# Mutating a minibinder against a Streptomyces yangpuensis ATP-binding protein

The target, an ATP-binding protein from Streptomyces yangpuensis: MPVSRQQRFPQARASVRAARQFAGDALAEWGVSERRDDIRLCVSELAANAVLHGVPEGREFCVRLSLDEGVLWIEVRDSGPGRPVAERVGPEAQRGRGLWLVTTLADEFHIRGEGVGKSARAGFKTLSG

The starting minibinder: MFDNIELLFDADNLYDLMRKVLAEFKKRAKSDDPEKAEELMEFFRELRREFRKRYDKLSPEDRRFFEDIMREMRKELRDMYLRVFRRDF

In silico complex, binder last:
Amino acid sequence: MPVSRQQRFPQARASVRAARQFAGDALAEWGVSERRDDIRLCVSELAANAVLHGVPEGREFCVRLSLDEGVLWIEVRDSGPGRPVAERVGPEAQRGRGLWLVTTLADEFHIRGEGVGKSARAGFKTLSG
Amino acid sequence: MFDNIELLFDADNLYDLMRKVLAEFKKRAKSDDPEKAEELMEFFRELRREFRKRYDKLSPEDRRFFEDIMREMRKELRDMYLRVFRRDF
């Protein structure tokens, strides 16, 4: 049976560390040790990208982790009217470098939704699922 | 060594060559140069792409071997990324 946890975070620099801790707690709760370091780093980079979207403070982003049939999914969604999670992949911009790392480490990467509801989704095959 | 990745998959001495590629990858991953870090990330992405293209034709043993190689490369990439770009992780 799939499990999931999600949490909302303010768009502030402290939220990147909080999101990383949230991910570590979820992985520990679900007994996921394989790929833990990859997953935590990718959560951190996706959260950093959300913070860098330039929306006014007081807005939030949401991090969702789910484990379904041995695949760990990270989803980060910007809940404000700001720019969506960046679609561009590559080493060029500071914003793009973090997403480029995520697409490099993750087994799957997708941008989902339309308009304001866009999210970045990264999947990691695990042995503990 | 990192040129023509598709030829690696056709080599008679595939496992020995890939072990040498991994050793060189690890050596280069110790650099602090952002441009070289980006080159290694590009190489890994290409290797993964070629592996996926050939997945159905590879034996289970070959699949496990490449998956193990790529796991080690991901560790090196993660350590390198944090050192070069994210010192306060």

Every structure and binding effect described here is predicted by computation rather than measured.

Step 1. The starting binder, our first incumbent, receives serine in place of Glu38, phenylalanine in place of Leu82 and alanine in place of Phe85. The original residues pack against target Trp100, Leu41 and Arg97, respectively. Once these mutations are in the sequence, predicted affinity is much lower. The binder shifts, Ser38 and Phe82 find no stable partner, and Ala85 makes only a backbone hydrogen bond to target Arg97. Losing packing at three sites plausibly unseats it.

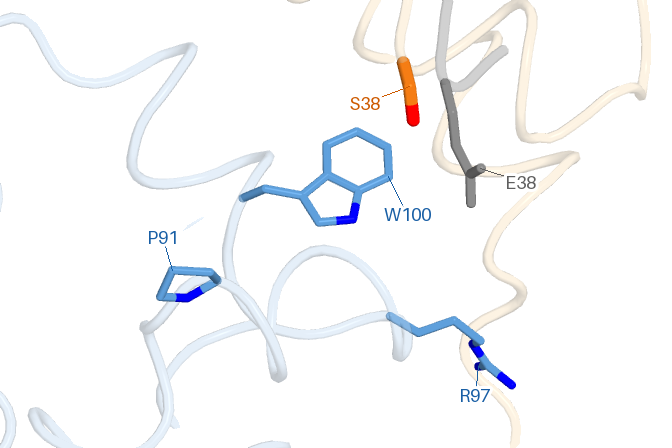
Serine in place of Glu38, near target Arg97 and Trp100, with the old side chain gray, the new one orange and target residues blue. These views use one predicted model apiece and draw its polar contacts as dashes; only those that persist from model to model count as bonds in the text.

Step 2. Tyrosine goes in place of binder Arg48, Arg78 and Phe89. Arg48 hydrogen-bonds to the target backbone at Thr103, Thr104 and Ala106, Arg78 forms salt bridges with target Asp37 and Asp38, and Phe89 rests on target Arg20, Leu41 and Ser44. With these mutations, the modelled binder holds the target far less firmly. No reliable binding arrangement emerges. Neutral tyrosine cannot replace Arg78's salt bridges, a likely contributor.

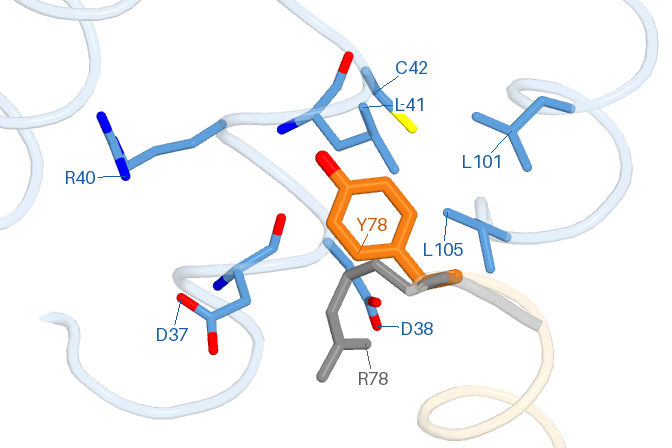
Tyrosine in place of Arg78, overlaid on the earlier design's pose, near target Asp37, Asp38 and Leu41.

Step 3. The binder takes glutamine in place of Met41, valine in place of Arg45 and lysine in place of Asp79. Met41 packs on target Trp100 and Leu101, Arg45 touches target Trp100 and hydrogen-bonds to Thr103 and Thr104, and Asp79 has no regular partner. Per the model, this set probably lowers affinity sharply. The binder's placement becomes uncertain, perhaps partly because polar glutamine suits a hydrophobic patch poorly.

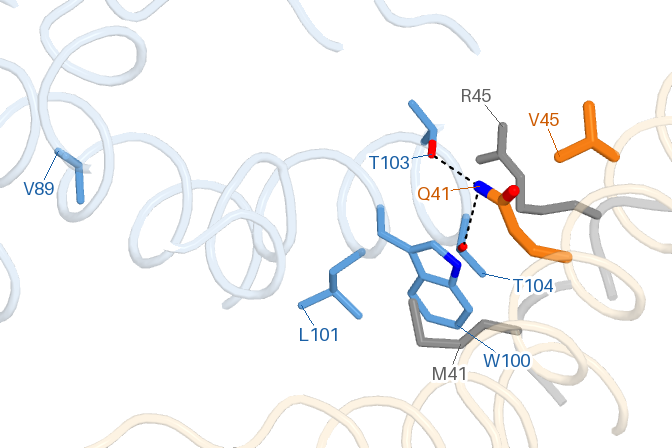
Glutamine in place of Met41 and valine in place of Arg45, near target Trp100, Leu101 and Thr104.

Step 4. We consider alanine in place of binder Val21, leucine in place of Arg86 and tyrosine in place of Phe89. Val21 lies off the interface, Arg86 pairs with target Glu45, and Phe89 lies against target Arg20, Leu41 and Ser44. Once these are in, predicted affinity is lower. Tyr89 adds hydrogen bonds to the target backbone at Arg40 and Leu41, but Leu86 only grazes the target. The lost salt bridge may outweigh that gain.

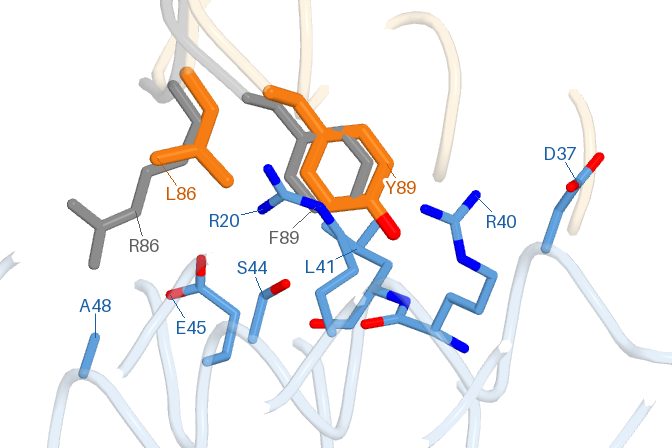
Tyrosine in place of Phe89 and leucine in place of Arg86, near target Arg20, Leu41 and Glu45.

Step 5. The binder receives alanine in place of Arg28, isoleucine in place of Leu82 and tyrosine in place of Phe85. Arg28 makes no lasting contact, while Leu82 packs on target Leu41 and Phe85 on target Arg97. With these mutations, the binder is predicted to hold the target more firmly, and it becomes the incumbent. Both packing contacts survive, and binder Glu42 gains a hydrogen bond to target Trp100, although binder Arg86 now sits near the like-charged target Arg97. These conservative swaps may refine the fit, but none can be credited alone.

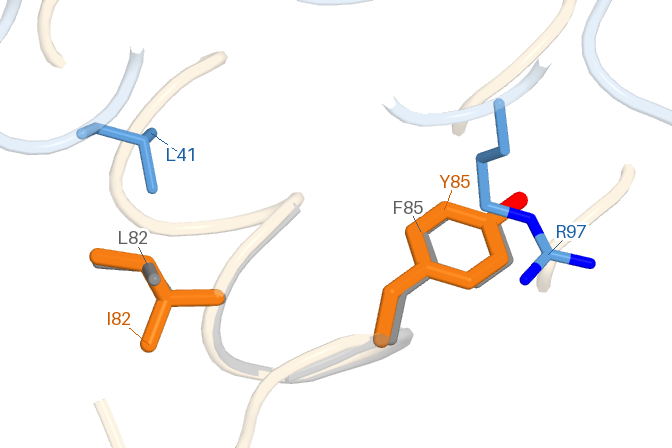
Tyrosine in place of Phe85 and isoleucine in place of Leu82, near target Arg97 and Leu41.

Step 6. Next come glutamine in place of binder Arg45, which hydrogen-bonds to target Thr103 and Thr104, and glutamate in place of Leu77, which brushes target Thr104. Per the model, the pair probably cuts affinity greatly. The complex has no dependable geometry. Putting a charge at a hydrophobic helix position may be costly, though the two effects cannot be separated.

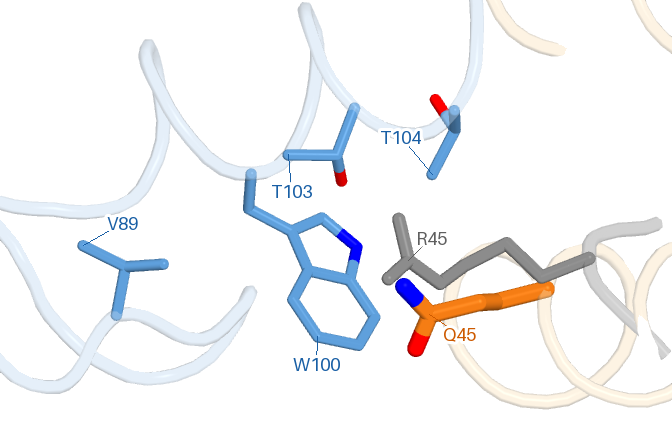
Glutamine in place of Arg45, near target Thr103 and Thr104.

Step 7. The binder takes glutamine in place of Arg78, phenylalanine in place of Tyr81 and tryptophan in place of Phe89. Arg78 pairs with target Asp38, Tyr81 hydrogen-bonds to target Glu45, and Phe89 packs on target Arg20 and Leu41. Once these are in, expected affinity is far lower. The model cannot place the binder with confidence, possibly because two links to target carboxylates vanish together.

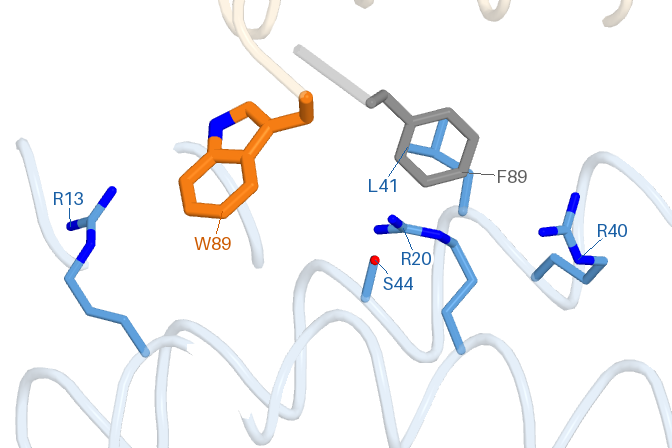
Tryptophan in place of Phe89, overlaid on the earlier design's pose, near target Arg20 and Leu41.

Step 8. We consider leucine in place of binder Arg45, lysine in place of Arg74 and methionine in place of Phe89. Arg45 bonds to target Thr103 and Thr104, Arg74 pairs with target Asp38, and Phe89 covers target Arg20 and Leu41. With these mutations, the modelled grip is much weaker. Leu45 packs without hydrogen bonds, Lys74 pairs with target Asp107 instead, and Met89 disengages. Keeping a charge or a hydrophobic character, it seems, need not preserve a contact.

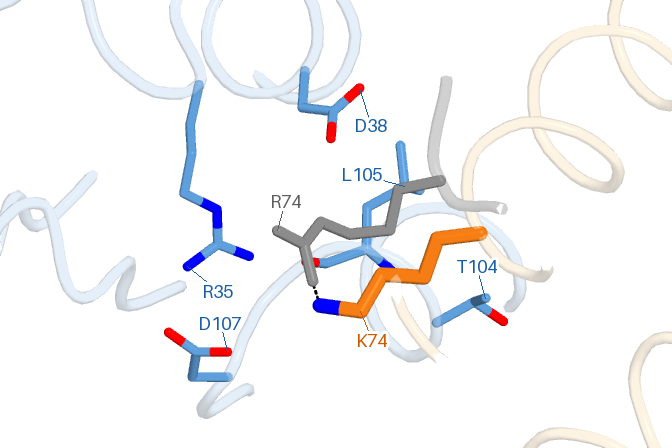
Lysine in place of Arg74, near target Asp38, Leu105 and Asp107.

Step 9. The binder receives methionine in place of Arg45, and histidine in place of both Arg52 and Arg78. These arginines engage the target's Thr103 and Thr104, Asp107 backbone, and Asp38, respectively. Per the model, the trio probably reduces affinity severely. No trustworthy complex results. Histidine is shorter than arginine and mostly neutral, so it likely substitutes poorly beside the target's aspartates.

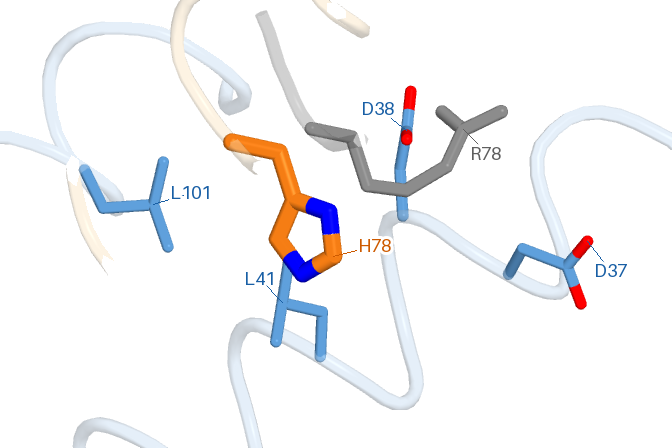
Histidine in place of Arg78, near target Asp37 and Asp38.

Step 10. Tyrosine goes in place of binder Phe44, which packs on target Thr104, and of Phe89, which packs on target Arg20 and Leu41. Once both are in, predicted affinity is higher, and this design becomes the incumbent. The rings keep their packing, and Tyr89 adds a hydrogen bond to the backbone of target Leu41. That bond may help, although Tyr44 could also contribute. Tyr89's presence here suggests that the losses in steps 2 and 4 came from its companions.

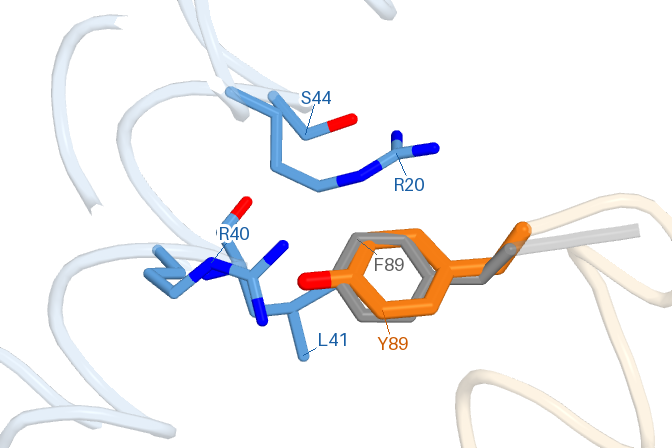
Tyrosine in place of Phe89, near target Arg20 and Leu41.

Step 11. The binder takes asparagine in place of Glu38, proline in place of Glu42 and methionine in place of Arg74. Glu38 packs on target Pro91 and Trp100, Glu42 hydrogen-bonds to that tryptophan, and Arg74 pairs with target Asp38. With these mutations, the binder is expected to hold on far less firmly. Its position is left unresolved. Proline may distort the helix, and methionine cannot form a salt bridge.

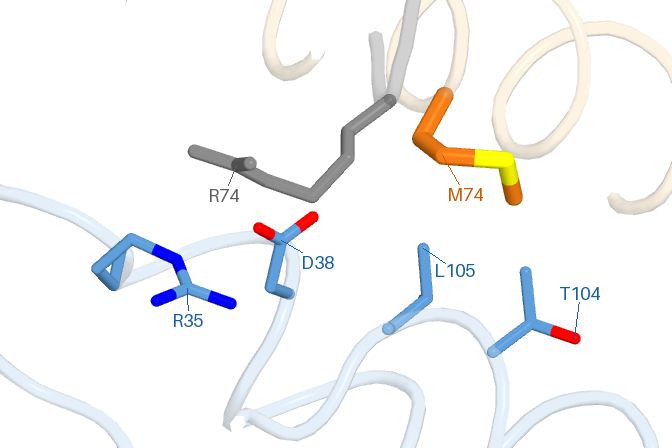
Methionine in place of Arg74, overlaid on the earlier design's pose, near target Asp38 and Leu105.

Step 12. Next come alanine in place of binder Glu38, which lies against target Pro91 and Trp100, and aspartate in place of Tyr44, which lies against target Thr104. Per the model, the pair probably lowers affinity substantially. Ala38 loses contact, Asp44 hardly reaches the threonine, and several neighboring hydrogen bonds disappear. Both replacements are probably too short to cover this surface.

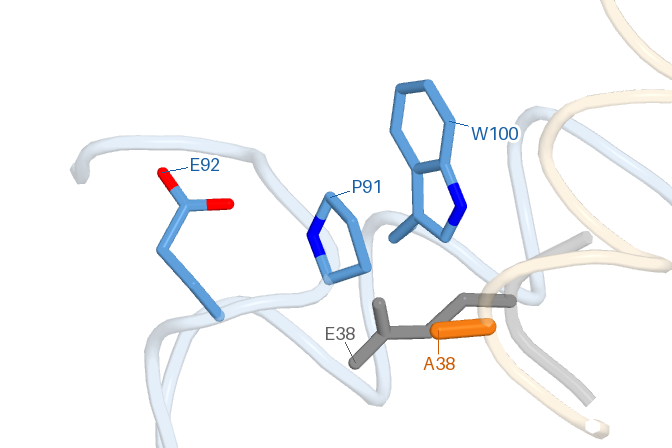
Alanine in place of Glu38, near target Pro91, Glu92 and Trp100.

Step 13. The binder receives phenylalanine in place of Arg45 and glutamate in place of Tyr81. Arg45 bonds to target Thr103 and Thr104, while Tyr81 bonds to target Glu45 and packs on Arg97 and Leu101. Once these are in, computed affinity is much lower. No convincing docking remains. Glu81 would remove the ring and face target Glu45 with a like charge, a plausible cause.

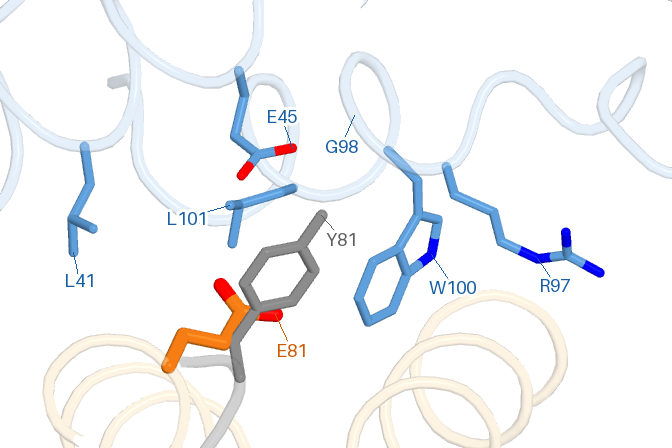
Glutamate in place of Tyr81, near target Glu45, Arg97 and Leu101.

Step 14. We consider serine in place of binder Arg45 and tyrosine in place of Arg48, both of which hydrogen-bond around target Thr103 and Thr104. With this pair, the modelled binder holds the target about as firmly, and the incumbent stays. Ser45 makes little contact, but Tyr48 packs on and hydrogen-bonds to target Asp107, and binder Arg52 gains a salt bridge with target Glu108. The new contacts seem to compensate, so neither replaced arginine is indispensable.

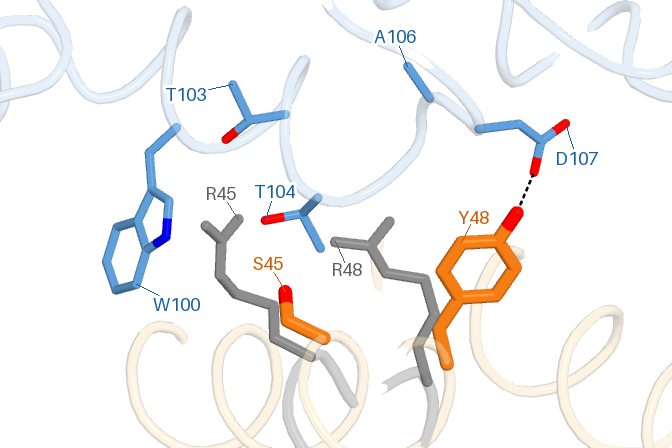
Tyrosine in place of Arg48 and serine in place of Arg45, near target Thr104 and Asp107.

Step 15. The binder takes leucine in place of Arg64, which skims target Gly129, and phenylalanine in place of Tyr81, which hydrogen-bonds to target Glu45. Per the model, these mutations probably weaken binding greatly. Leu64 has no steady partner. Phe81 retains the packing but loses the hydrogen bond, and binder Tyr89 loses some of its hold. Since Arg64 was peripheral, the missing hydroxyl is the likelier cause.

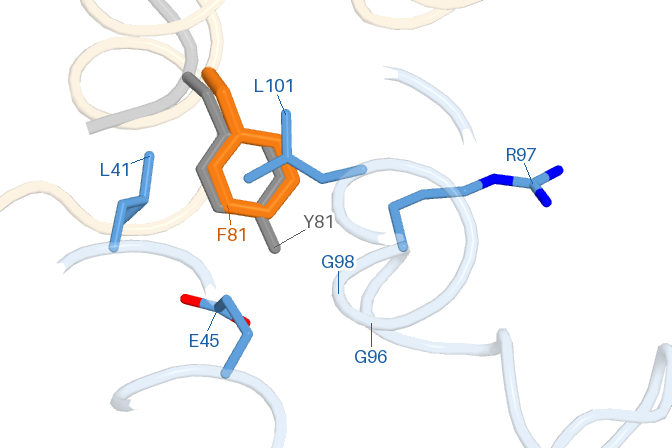
Phenylalanine in place of Tyr81, near target Glu45, Arg97 and Leu101.

Step 16. The binder receives phenylalanine in place of Met41, isoleucine in place of Arg52 and glutamine in place of Arg78. Met41 packs on target Trp100 and Thr104, Arg52 bonds to the target's Asp107 backbone, and Arg78 bridges target Asp37 and Asp38. Once these are in, predicted affinity is far lower. The binding mode is uncertain. Lost charge at position 78 is again suspect, and a rigid ring may fit worse than flexible methionine.

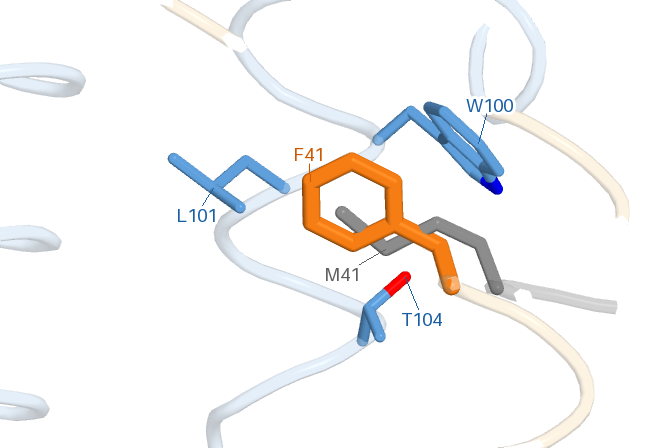
Phenylalanine in place of Met41, near target Trp100, Leu101 and Thr104.

Step 17. We consider tryptophan in place of binder Tyr85, which packs on target Arg97, and aspartate in place of Tyr89, which engages target Arg20 and Leu41. With these mutations, the binder is predicted to hold the target less firmly. Trp85 also reaches target Trp100, but Asp89 loses contact. The extra packing apparently fails to repay the loss of the terminal ring.

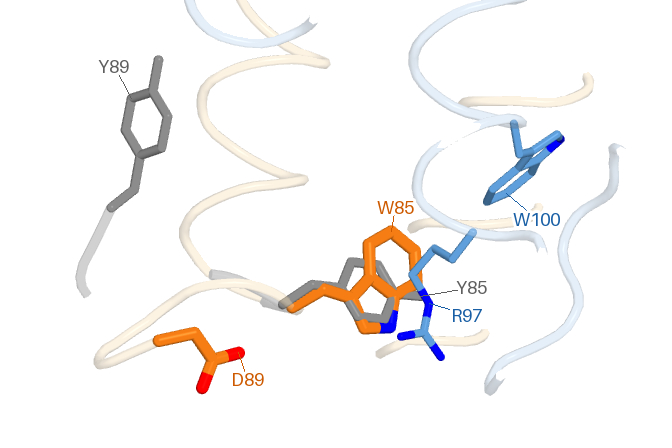
Aspartate in place of Tyr89 and tryptophan in place of Tyr85, with the old binder overlaid on the new pose, near target Arg97 and Trp100.

The best design overall comes from step 10 and carries Ala28, Tyr44, Ile82, Tyr85 and Tyr89. Its interface is confidently modelled, and its predicted binding is far better than the starting binder's.

Its sequence: MFDNIELLFDADNLYDLMRKVLAEFKKAAKSDDPEKAEELMEFYRELRREFRKRYDKLSPEDRRFFEDIMREMRKELRDMYIRVYRRDY

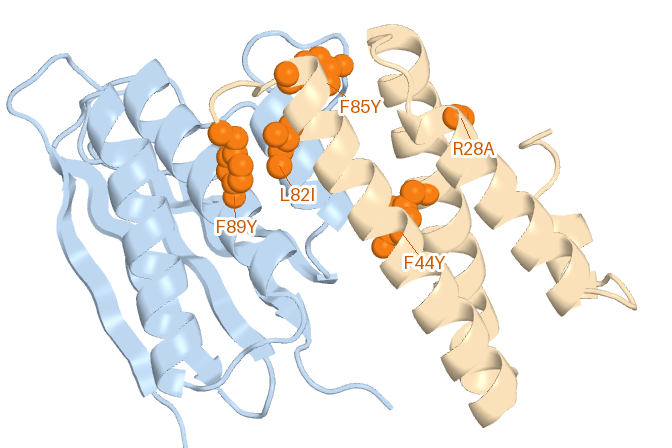
The whole final complex, with the target pale blue, the binder pale orange and side chains that differ from the start as orange spheres.

What does this target want? Mutations were always combined, so single-position preferences remain inferences. On the binder's fourth helix and tail, the predictions favor arginines at 74, 78 and 86, facing target Asp37, Asp38 and Glu45. They favor tyrosine at 81, offering its hydroxyl to target Glu45, an aliphatic residue at 82 against target Leu41, and tyrosines at 85 and 89 against target Arg97 and Arg20, respectively.

On the third helix, they favor glutamate at 38, methionine at 41 and tyrosine at 44, covering the target surface around Trp100 and Thr104. Arginines at binder positions 45, 48 and 52 supply hydrogen bonds, though Ser45 with Tyr48 is a comparable alternative. The predictions argue against removing charges that face the target's carboxylates, shrinking packing residues, putting proline in the contact helix, and introducing acidic side chains at binder positions 44, 77, 81 or 89.